# Nanobody replacements against a DUF3617 domain-containing protein

The target is a DUF3617 domain-containing protein.

Target sequence: MMLRNMAVAALVAFPMVALAETPNVTAGEWEFVSKTSVSGEMEIPDQTETERQCISQEELDDAEFGFIEEEEGCELLDQDMNEDGLSYSMVCRAEGGEATIDGEMRFMGERIEGNVDILTQSPMGELSMNTVIEGEYLGECE

Starting nanobody sequence: DVQLQESGGGLVQAGGSLRLSCAASGSTSKLLARGWWRQAPGKEREFVARISRDGDIYLADSVKGRFTISIDSAENTLALQMNRLKPEDTAVYYCFALSVVPYWGQGTQVTVSS

Modelled complex:
């Protein structure tokens, strides 16, 4: 239900990774805090979102690690994942504009740190968004 | 994709009221915010109002106390109630929705006469 948030989308592994090493992420209950800041032609206050998710070992072992699919209109340009982290770049296109996305995550066992930069271009101007993600392992899923 | 269609613009005398509506179609579950911008003749476009997914509302200082933004979830419609309109509120008003990319409506003209 909150898996469709932009911050949560940044946590998912993207499809067809040629070498899918098991991420250094402990299976269990996690809490993710995502902070999104927006700058540019729009005044949008920073947004913080907290979400809890259960991550299974089966998901971690899957080459398509995660539970969020790529959004329509987006194209993965580059991706690199290993046990210590994930980095990727994407372009998303829609009638009202275009966005470039550069994301990275560090997998540290019982912590995850992520950063997603989004640059959006439209006839109304350029918009920059940054989401900082901090994940913490809480224990076994309930 | 999200498609946005504004309605409710028109001509009104100063001191009057108008209600703008923006119908959204497509998947809106991934939207971070929805809102309104406006562009007056010869000026840069400016922010008017927004409502975040969490329900937080922000209004530009120039419209605080006069404008109200809301969402009718049953009809997936964003509304802007504009009261005590002034000639300086004359502009094309654009509905806006933000996800990874921005979505914009085509705009609706609001003209406030003296």
């Amino acid at each position: 239900m909150m898996l469709r948030n932009m911050a949560v989308a940044a946590l998912v592994a993207f499809p067809m990774v040629a070498l899918a090493e098991t991420p250094n992420v402990t299976a269990g209950e996690w809490e993710f805090v995502s902070k999104t800041s927006v700058s540019g032609e729009m005044e949008i206050p920073d947004q913080t979102e907290t979400e809890r998710q259960c991550i299974s070992q089966e998901e971690l072992d899957d080459a398509e690690f995660g539970f969020i699919e790529e959004e329509e209109g987006c194209e993965l340009l580059d991706q690199d994942m290993n046990e210590d982290g994930l980095s990727y770049s994407m372009v998303c296109r829609a009638e009202g504009g275009e966005a470039t996305i550069d994301g990275e995550m560090r997998f540290m066992g019982e912590r995850i740190e992520g950063n997603v930069d989004i640059l959006t271009q439209s006839p109304m101007g350029e918009l920059s968004m940054n989401t900082v993600i901090e994940g913490e392992y809480l224990g076994e899923c309930e | 994709d999200v498609q946005l269609q504004e309605s409710g613009g028109g001509l009104v005398q100063a001191g009057g009221s108008l209600r703008l509506s923006c119908a959204a179609s497509g998947s809106t579950s991934k939207l971070l915010a929805r809102g309104w911008w406006r562009q007056a003749p010869g000026k840069e476009r400016e922010f008017v109002a927004r409502i975040s997914r969490d329900g937080d509302i922000y209004l530009a200082d120039s419209v605080k106390g006069r404008f109200t933004i809301s969402i009718d979830s049953a009809e997936n419609t964003l509304a802007l109630q504009m009261n005590r309109l002034k000639p300086e509120d004359t502009a094309v008003y654009y509905c806006f929705a933000l996800s990874v990319v921005p979505y914009w409506g085509q705009g609706t003209q609001v003209t406030v006469s003296s």

All structures and binding effects here are computed predictions, not experimental findings.

## The binder's CDR3 and CDR2 loops

Trial 1. Binder F96 rests against target M42, and binder L98 against target L127. Will F96L with L98W let the binder engage the target more strongly?

Prediction: No, less strongly, so the starting design remains the incumbent. No reliable pose emerges, but resizing both side chains may spoil their hydrophobic fit.

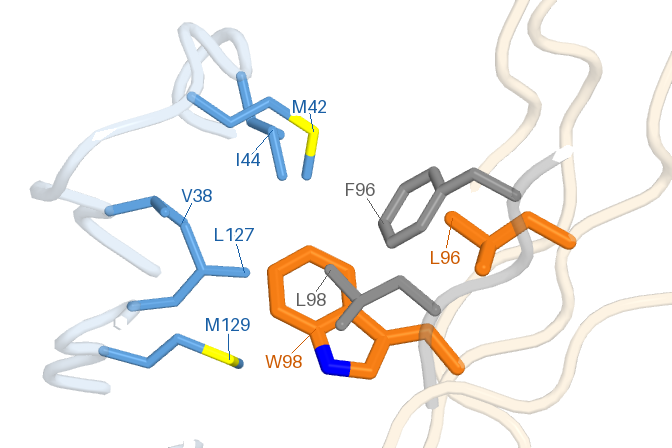
F96L and L98W near target M42 and L127, with old side chains gray, new ones orange and target residues blue. In every panel, a dashed line is a polar contact in that particular model; a bond that most other predictions lack is treated as absent in the text.

Trial 2. Binder R53 forms a salt bridge with target E49, while binder L98 meets target L127. Could R53Y with L98D give a tighter hold?

Prediction: No, a looser hold. The geometry is uncertain, though losing a charge pair and putting a carboxylate beside a leucine are both plausible costs.

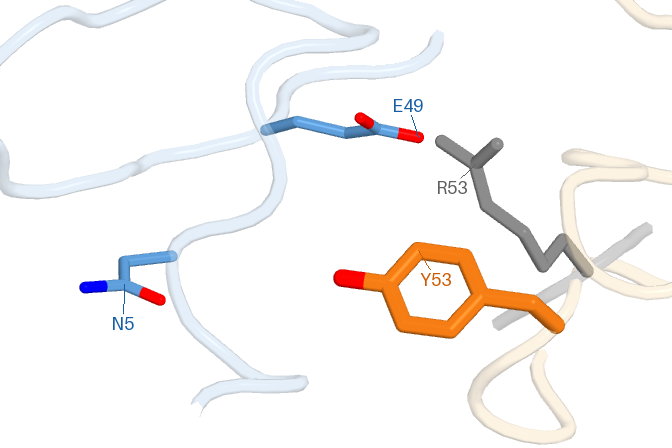
R53Y with target N5 and E49.

Trial 3. Binder S52 and Y58 only graze target Q47 and E43, respectively. Is S52D with Y58F a gain or a loss for binding?

Prediction: Seemingly neither, and the incumbent stays. The new side chains cannot be placed with confidence; perhaps the old ones contribute little to lose.

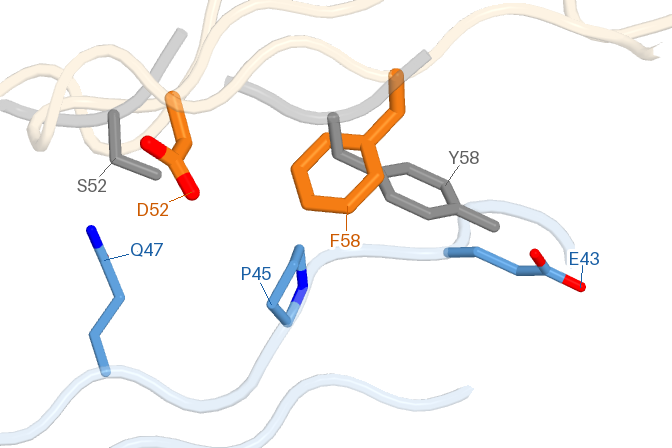
S52D and Y58F with target E43, P45 and Q47.

Trial 4. Binder D54 has no lasting target contact, and binder P102 lies against target S122. Does D54T with P102N hurt binding?

Prediction: Yes, binding suffers. Without a dependable pose, one guess is that flexible, polar asparagine cannot supply proline's shape and packing.

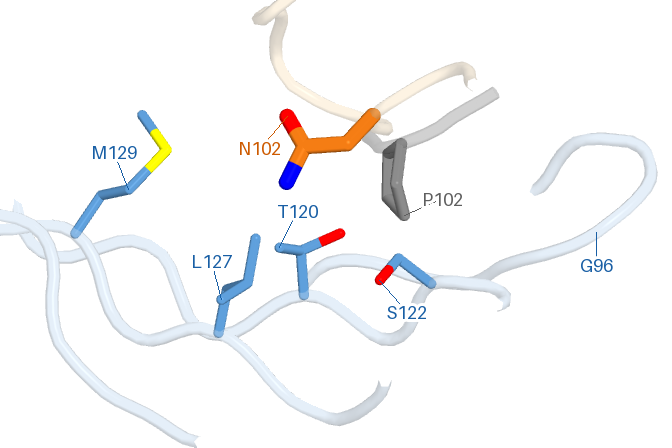
P102N with target T120, S122 and L127.

Trial 5. Binder S52 brushes target Q47, while binder V101 nestles among target C92, A94, E98 and A99. Is S52F with V101A bad news for binding?

Prediction: Yes, it is bad news. The new contacts are unresolved. Alanine may underfill valine's site, or phenylalanine may crowd CDR2.

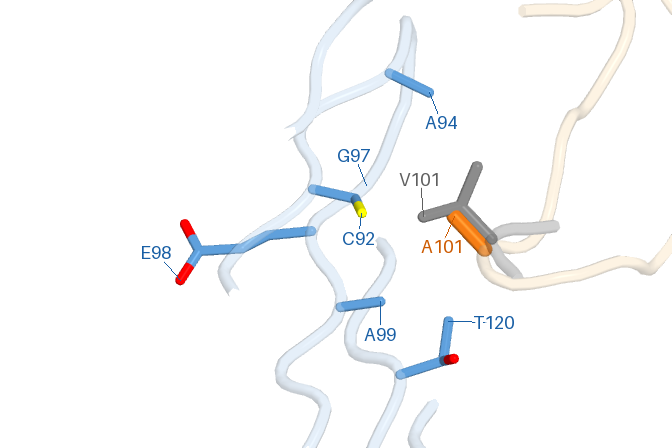
V101A with target C92, A94, E98 and A99.

Trial 6. Binder R53 pairs with target E49; binder V100 touches target I101 and hydrogen-bonds through its backbone to target T120. Should R53K with V100L leave binding intact, or change it?

Prediction: Change it, for the worse. No trustworthy structure shows why. Since charge and hydrophobicity are preserved, side-chain shape or reach may matter.

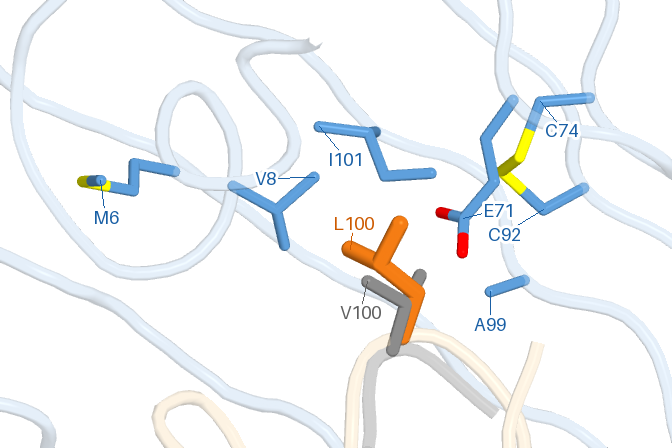
V100L with target C92, A99 and I101.

## CDR1 and its neighbouring loops

Trial 7. Binder S29 and K30 lightly touch target R4 and E71, respectively. Will S29Y with K30R let the binder engage more strongly?

Prediction: No, about as strongly, and the pair is not kept. The pose is too uncertain to show whether either larger side chain finds a partner.

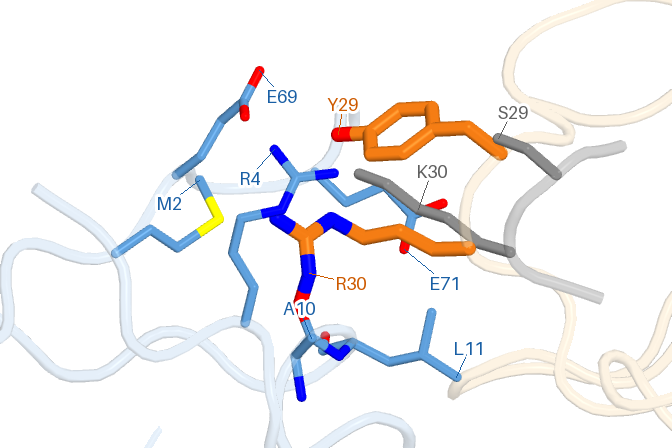
S29Y and K30R with target R4, E69 and E71.

Trial 8. Binder L32 skims target Q47, and binder R50 in CDR2 hydrogen-bonds to the backbone of target E43. Could L32F with R50F tighten the hold?

Prediction: No, the hold stays similar, and the incumbent stands. Binder F32 just reaches target M129, binder F50 lies against target I44 and Q47, and binder V101 loses target E98. New aromatic packing may offset the lost contacts.

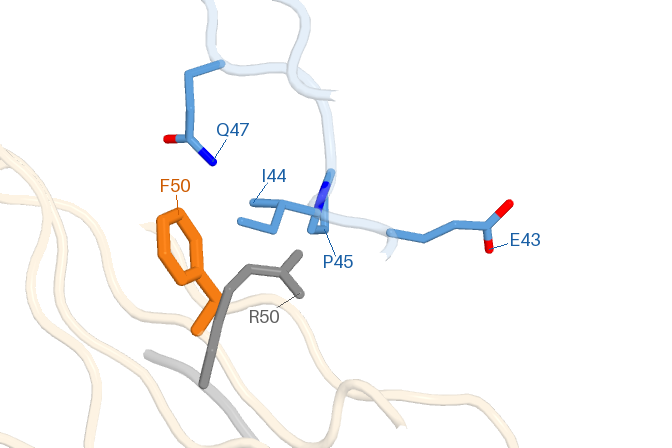
R50F with target E43, I44 and Q47.

Trial 9. Binder D54 lacks a steady partner, and binder Y103 in CDR3 grazes target A94. Is D54T with Y103K a gain or a loss?

Prediction: Seemingly a wash, so neither is adopted. Binder T54 brushes target T48, while binder K103 finds no steady contact. Packing is gained between binder R53 and target E49, but lost at target L127 and A94. The tolerance of D54T here suggests, without proving, that P102N causes the loss in trial 4.

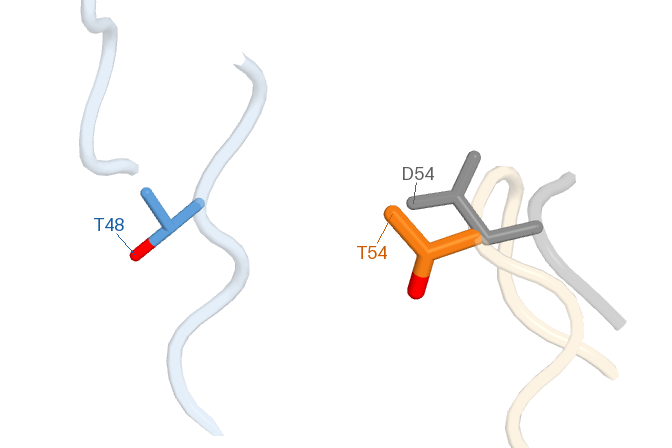
D54T with target T48.

Trial 10. Binder L32 scarcely meets target Q47, while binder V100 contacts target I101 and, through its backbone, target T120. Does L32N with V100I hurt binding?

Prediction: Yes, binding suffers, and no clear pose results. Both leucine and isoleucine at binder position 100 now appear in losing pairs, hinting at limited room, although either companion replacement could be responsible.

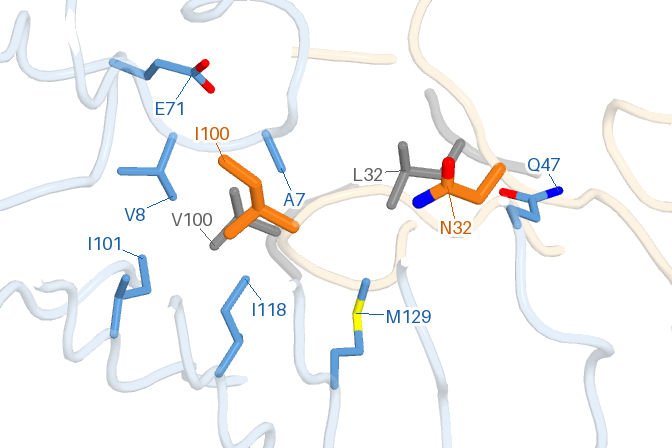
L32N and V100I with target Q47, I101 and I118.

## CDR3 and the flanking contacts

Trial 11. Binder L98 leans on target L127, and binder V101 on target C92, A94, E98 and A99. Is L98M with V101S bad news for binding?

Prediction: Yes, bad news. The arrangement is uncertain, but serine, like alanine earlier, may offer too little nonpolar surface. Methionine's share cannot be separated.

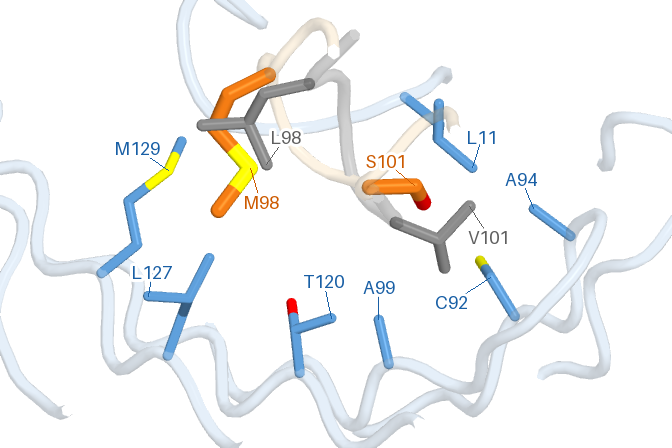
L98M and V101S with target C92, A94, A99 and L127.

Trial 12. Binder Y58 in CDR2 grazes target E43, and binder V101 occupies the patch around target C92 and A99. Should Y58K with V101L leave binding intact, or change it?

Prediction: Change it, greatly for the better, and this variant becomes the incumbent. Binder K58 lies along target E43, forms a salt bridge with it and hydrogen-bonds to the backbone of target E41. Binder L101 presses against target C92, E98 and A99. Binder A33 gains contact with target I44, and binder F47 and R50 with target M42. Lysine plausibly complements this acidic loop while leucine fills its site more fully, but neither is tested alone.

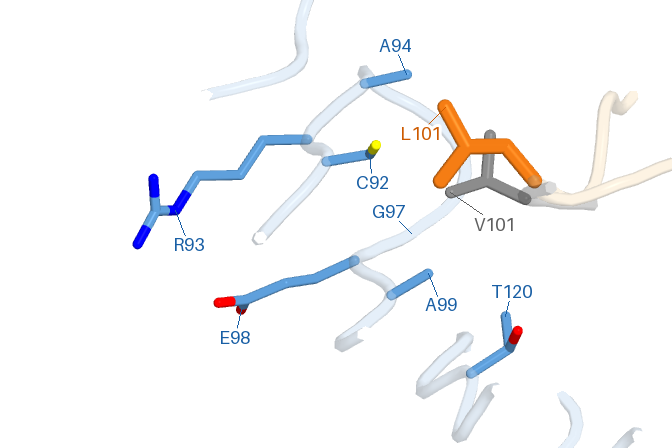
V101L with target C92, E98 and A99.

Trial 13. In the new incumbent, binder K30 brushes target N5, and binder P102 sits against target G97, T120 and S122. Will K30R with P102F let the binder engage more strongly?

Prediction: Yes, far more strongly, and both join the incumbent. Binder R30 rests on target N5 and forms salt bridges with target E69 and E71. Binder F102 covers target S122, P123, M124 and L127, while binder framework residues W37 and R45 gain contact with target P123. Some packing on target M42, E43 and I44 is lost.

The aromatic ring likely suits this largely nonpolar surface, and arginine's broad charged tip can span neighbouring carboxylates. K30R also belongs to the neutral pair in trial 7, so any benefit from it may depend on its surroundings.

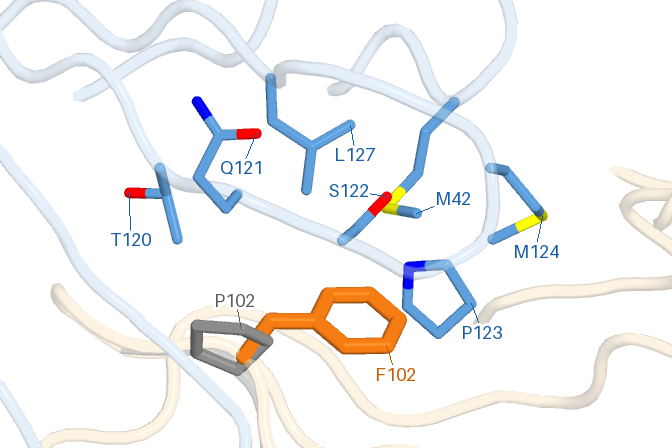
P102F with target S122, P123, M124 and L127.

Trial 14. Binder K58 hydrogen-bonds to the backbone of target E41, and binder F102 covers target S122, P123, M124 and L127. Could K58Y with F102Y give a tighter hold?

Prediction: No, a looser one. Binder Y58 has no stable partner, binder Y102 exchanges target M124 for M42, and binder R50 loses its hydrogen bond to target M42. Removing a positive charge near the acidic loop, adding a hydroxyl to a nonpolar site, or both may account for the drop.

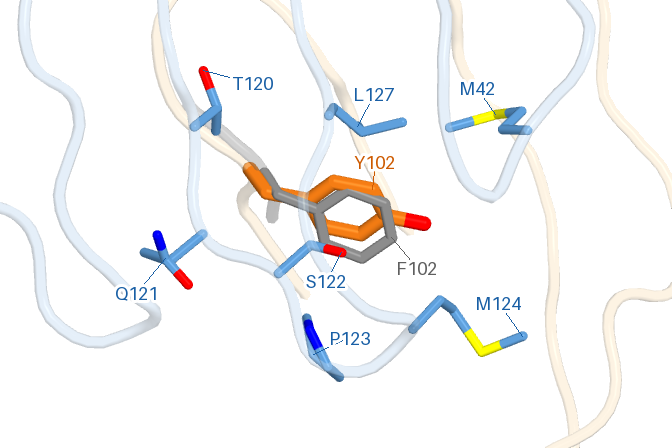
F102Y with target M42, P123, M124 and L127.

## Contacts across the three CDRs

Trial 15. In CDR2, S52 now hydrogen-bonds to target Q47, and binder D56 rests on target P45. Is S52R with D56N a gain or a loss?

Prediction: Seemingly a large loss. Binder R52 hydrogen-bonds to the backbone of target P45 and D46, but binder N56 has no steady contact. Packing on target T36 and E41 disappears, as does the hydrogen bond to target M42. Long arginine may make its new bonds at the expense of the surrounding fit.

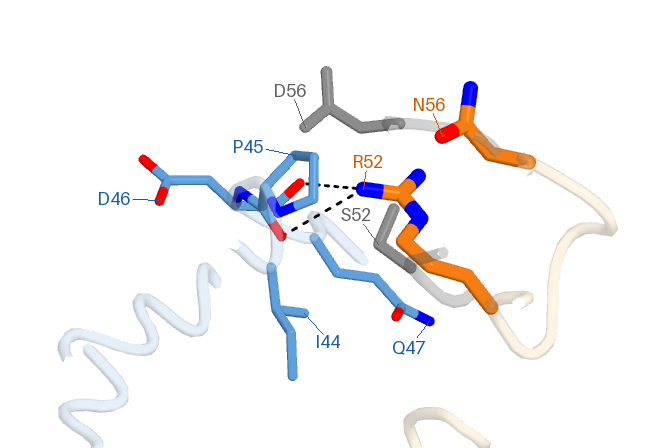
S52R and D56N with target P45, D46 and Q47.

Trial 16. Binder S99 skims target M129; binder V100 fits against target C92, I101 and I118, with a backbone hydrogen bond to target T120. Does S99D with V100P hurt binding?

Prediction: Yes, it does. Binder D99 only grazes target A9. Binder P100 keeps the backbone bond and touches target I118 and M129, but loses target C92 and I101. That lost packing is a plausible cause, though the added charge may contribute.

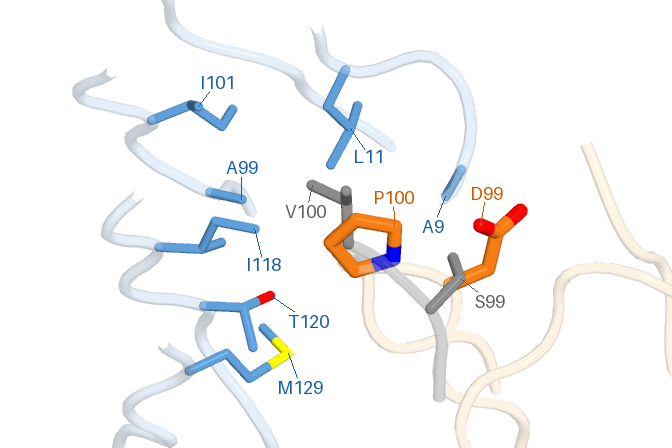
S99D and V100P with target A9, I101, I118 and M129.

Trial 17. Binder R30 touches target N5 and pairs with target E69 and E71, while binder F96 lies against target M42. Is R30W with F96I bad news for binding?

Prediction: Yes, very bad news. Binder W30 settles on target A7 without the salt bridges, and binder I96 makes no lasting contact. Binder S52 and R53 lose their hydrogen bonds to target Q47, although binder L32 gains one. Fresh packing on target M42 and I44 apparently cannot replace the lost charge pairing and aromatic contact.

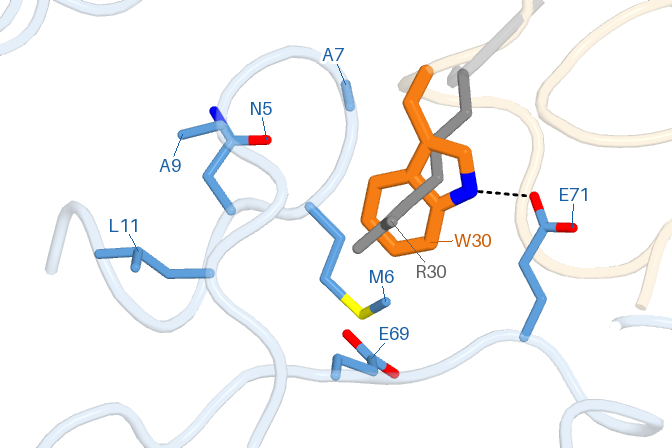
R30W with target N5, A7, E69 and E71.

## The whole interface

The best design comes from trial 13. It carries K30R, Y58K, V101L and P102F, and is predicted to bind far better than the start, with a confidently modelled interface.

Final sequence: DVQLQESGGGLVQAGGSLRLSCAASGSTSRLLARGWWRQAPGKEREFVARISRDGDIKLADSVKGRFTISIDSAENTLALQMNRLKPEDTAVYYCFALSVLFYWGQGTQVTVSS

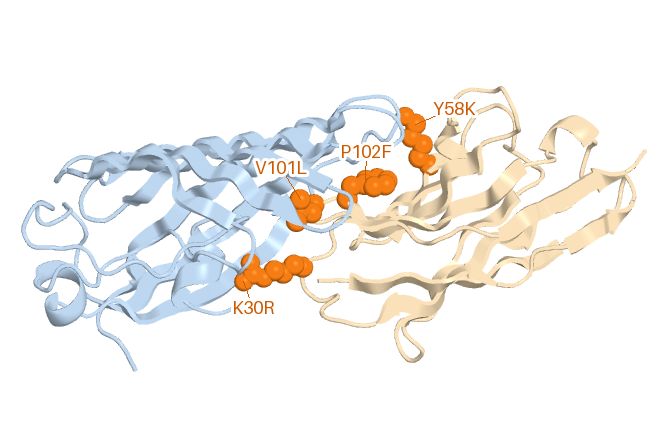
The final complex, with the target pale blue, the binder pale orange and the side chains from K30R, Y58K, V101L and P102F as orange spheres.

The predictions favor a hydrophobic CDR3 with closely matched shapes. Binder F96 meets target M42, binder L98 meets target V38, L127 and M129, and binder V100 meets target C92, I101 and I118. Leucine suits binder position 101, beside target C92 and A99, and phenylalanine suits position 102, over target P123 and M124. Binder framework residues W37, R45 and W104 also gather around target P123.

Around that core, the predictions favor positive side chains facing acidic loops: binder R30 at target E69 and E71, and binder K58 near target E41. They also favor keeping binder S52 and D56 against target Q47 and P45, respectively.

Because the replacements come in pairs, warnings about single positions are inferences. On the binder, the predictions argue against shrinking position 101, putting polar groups at 102, adding bulk at 52, removing the positive charge at 30 or 58, and reshaping F96, L98 or V100, even with another hydrophobic residue.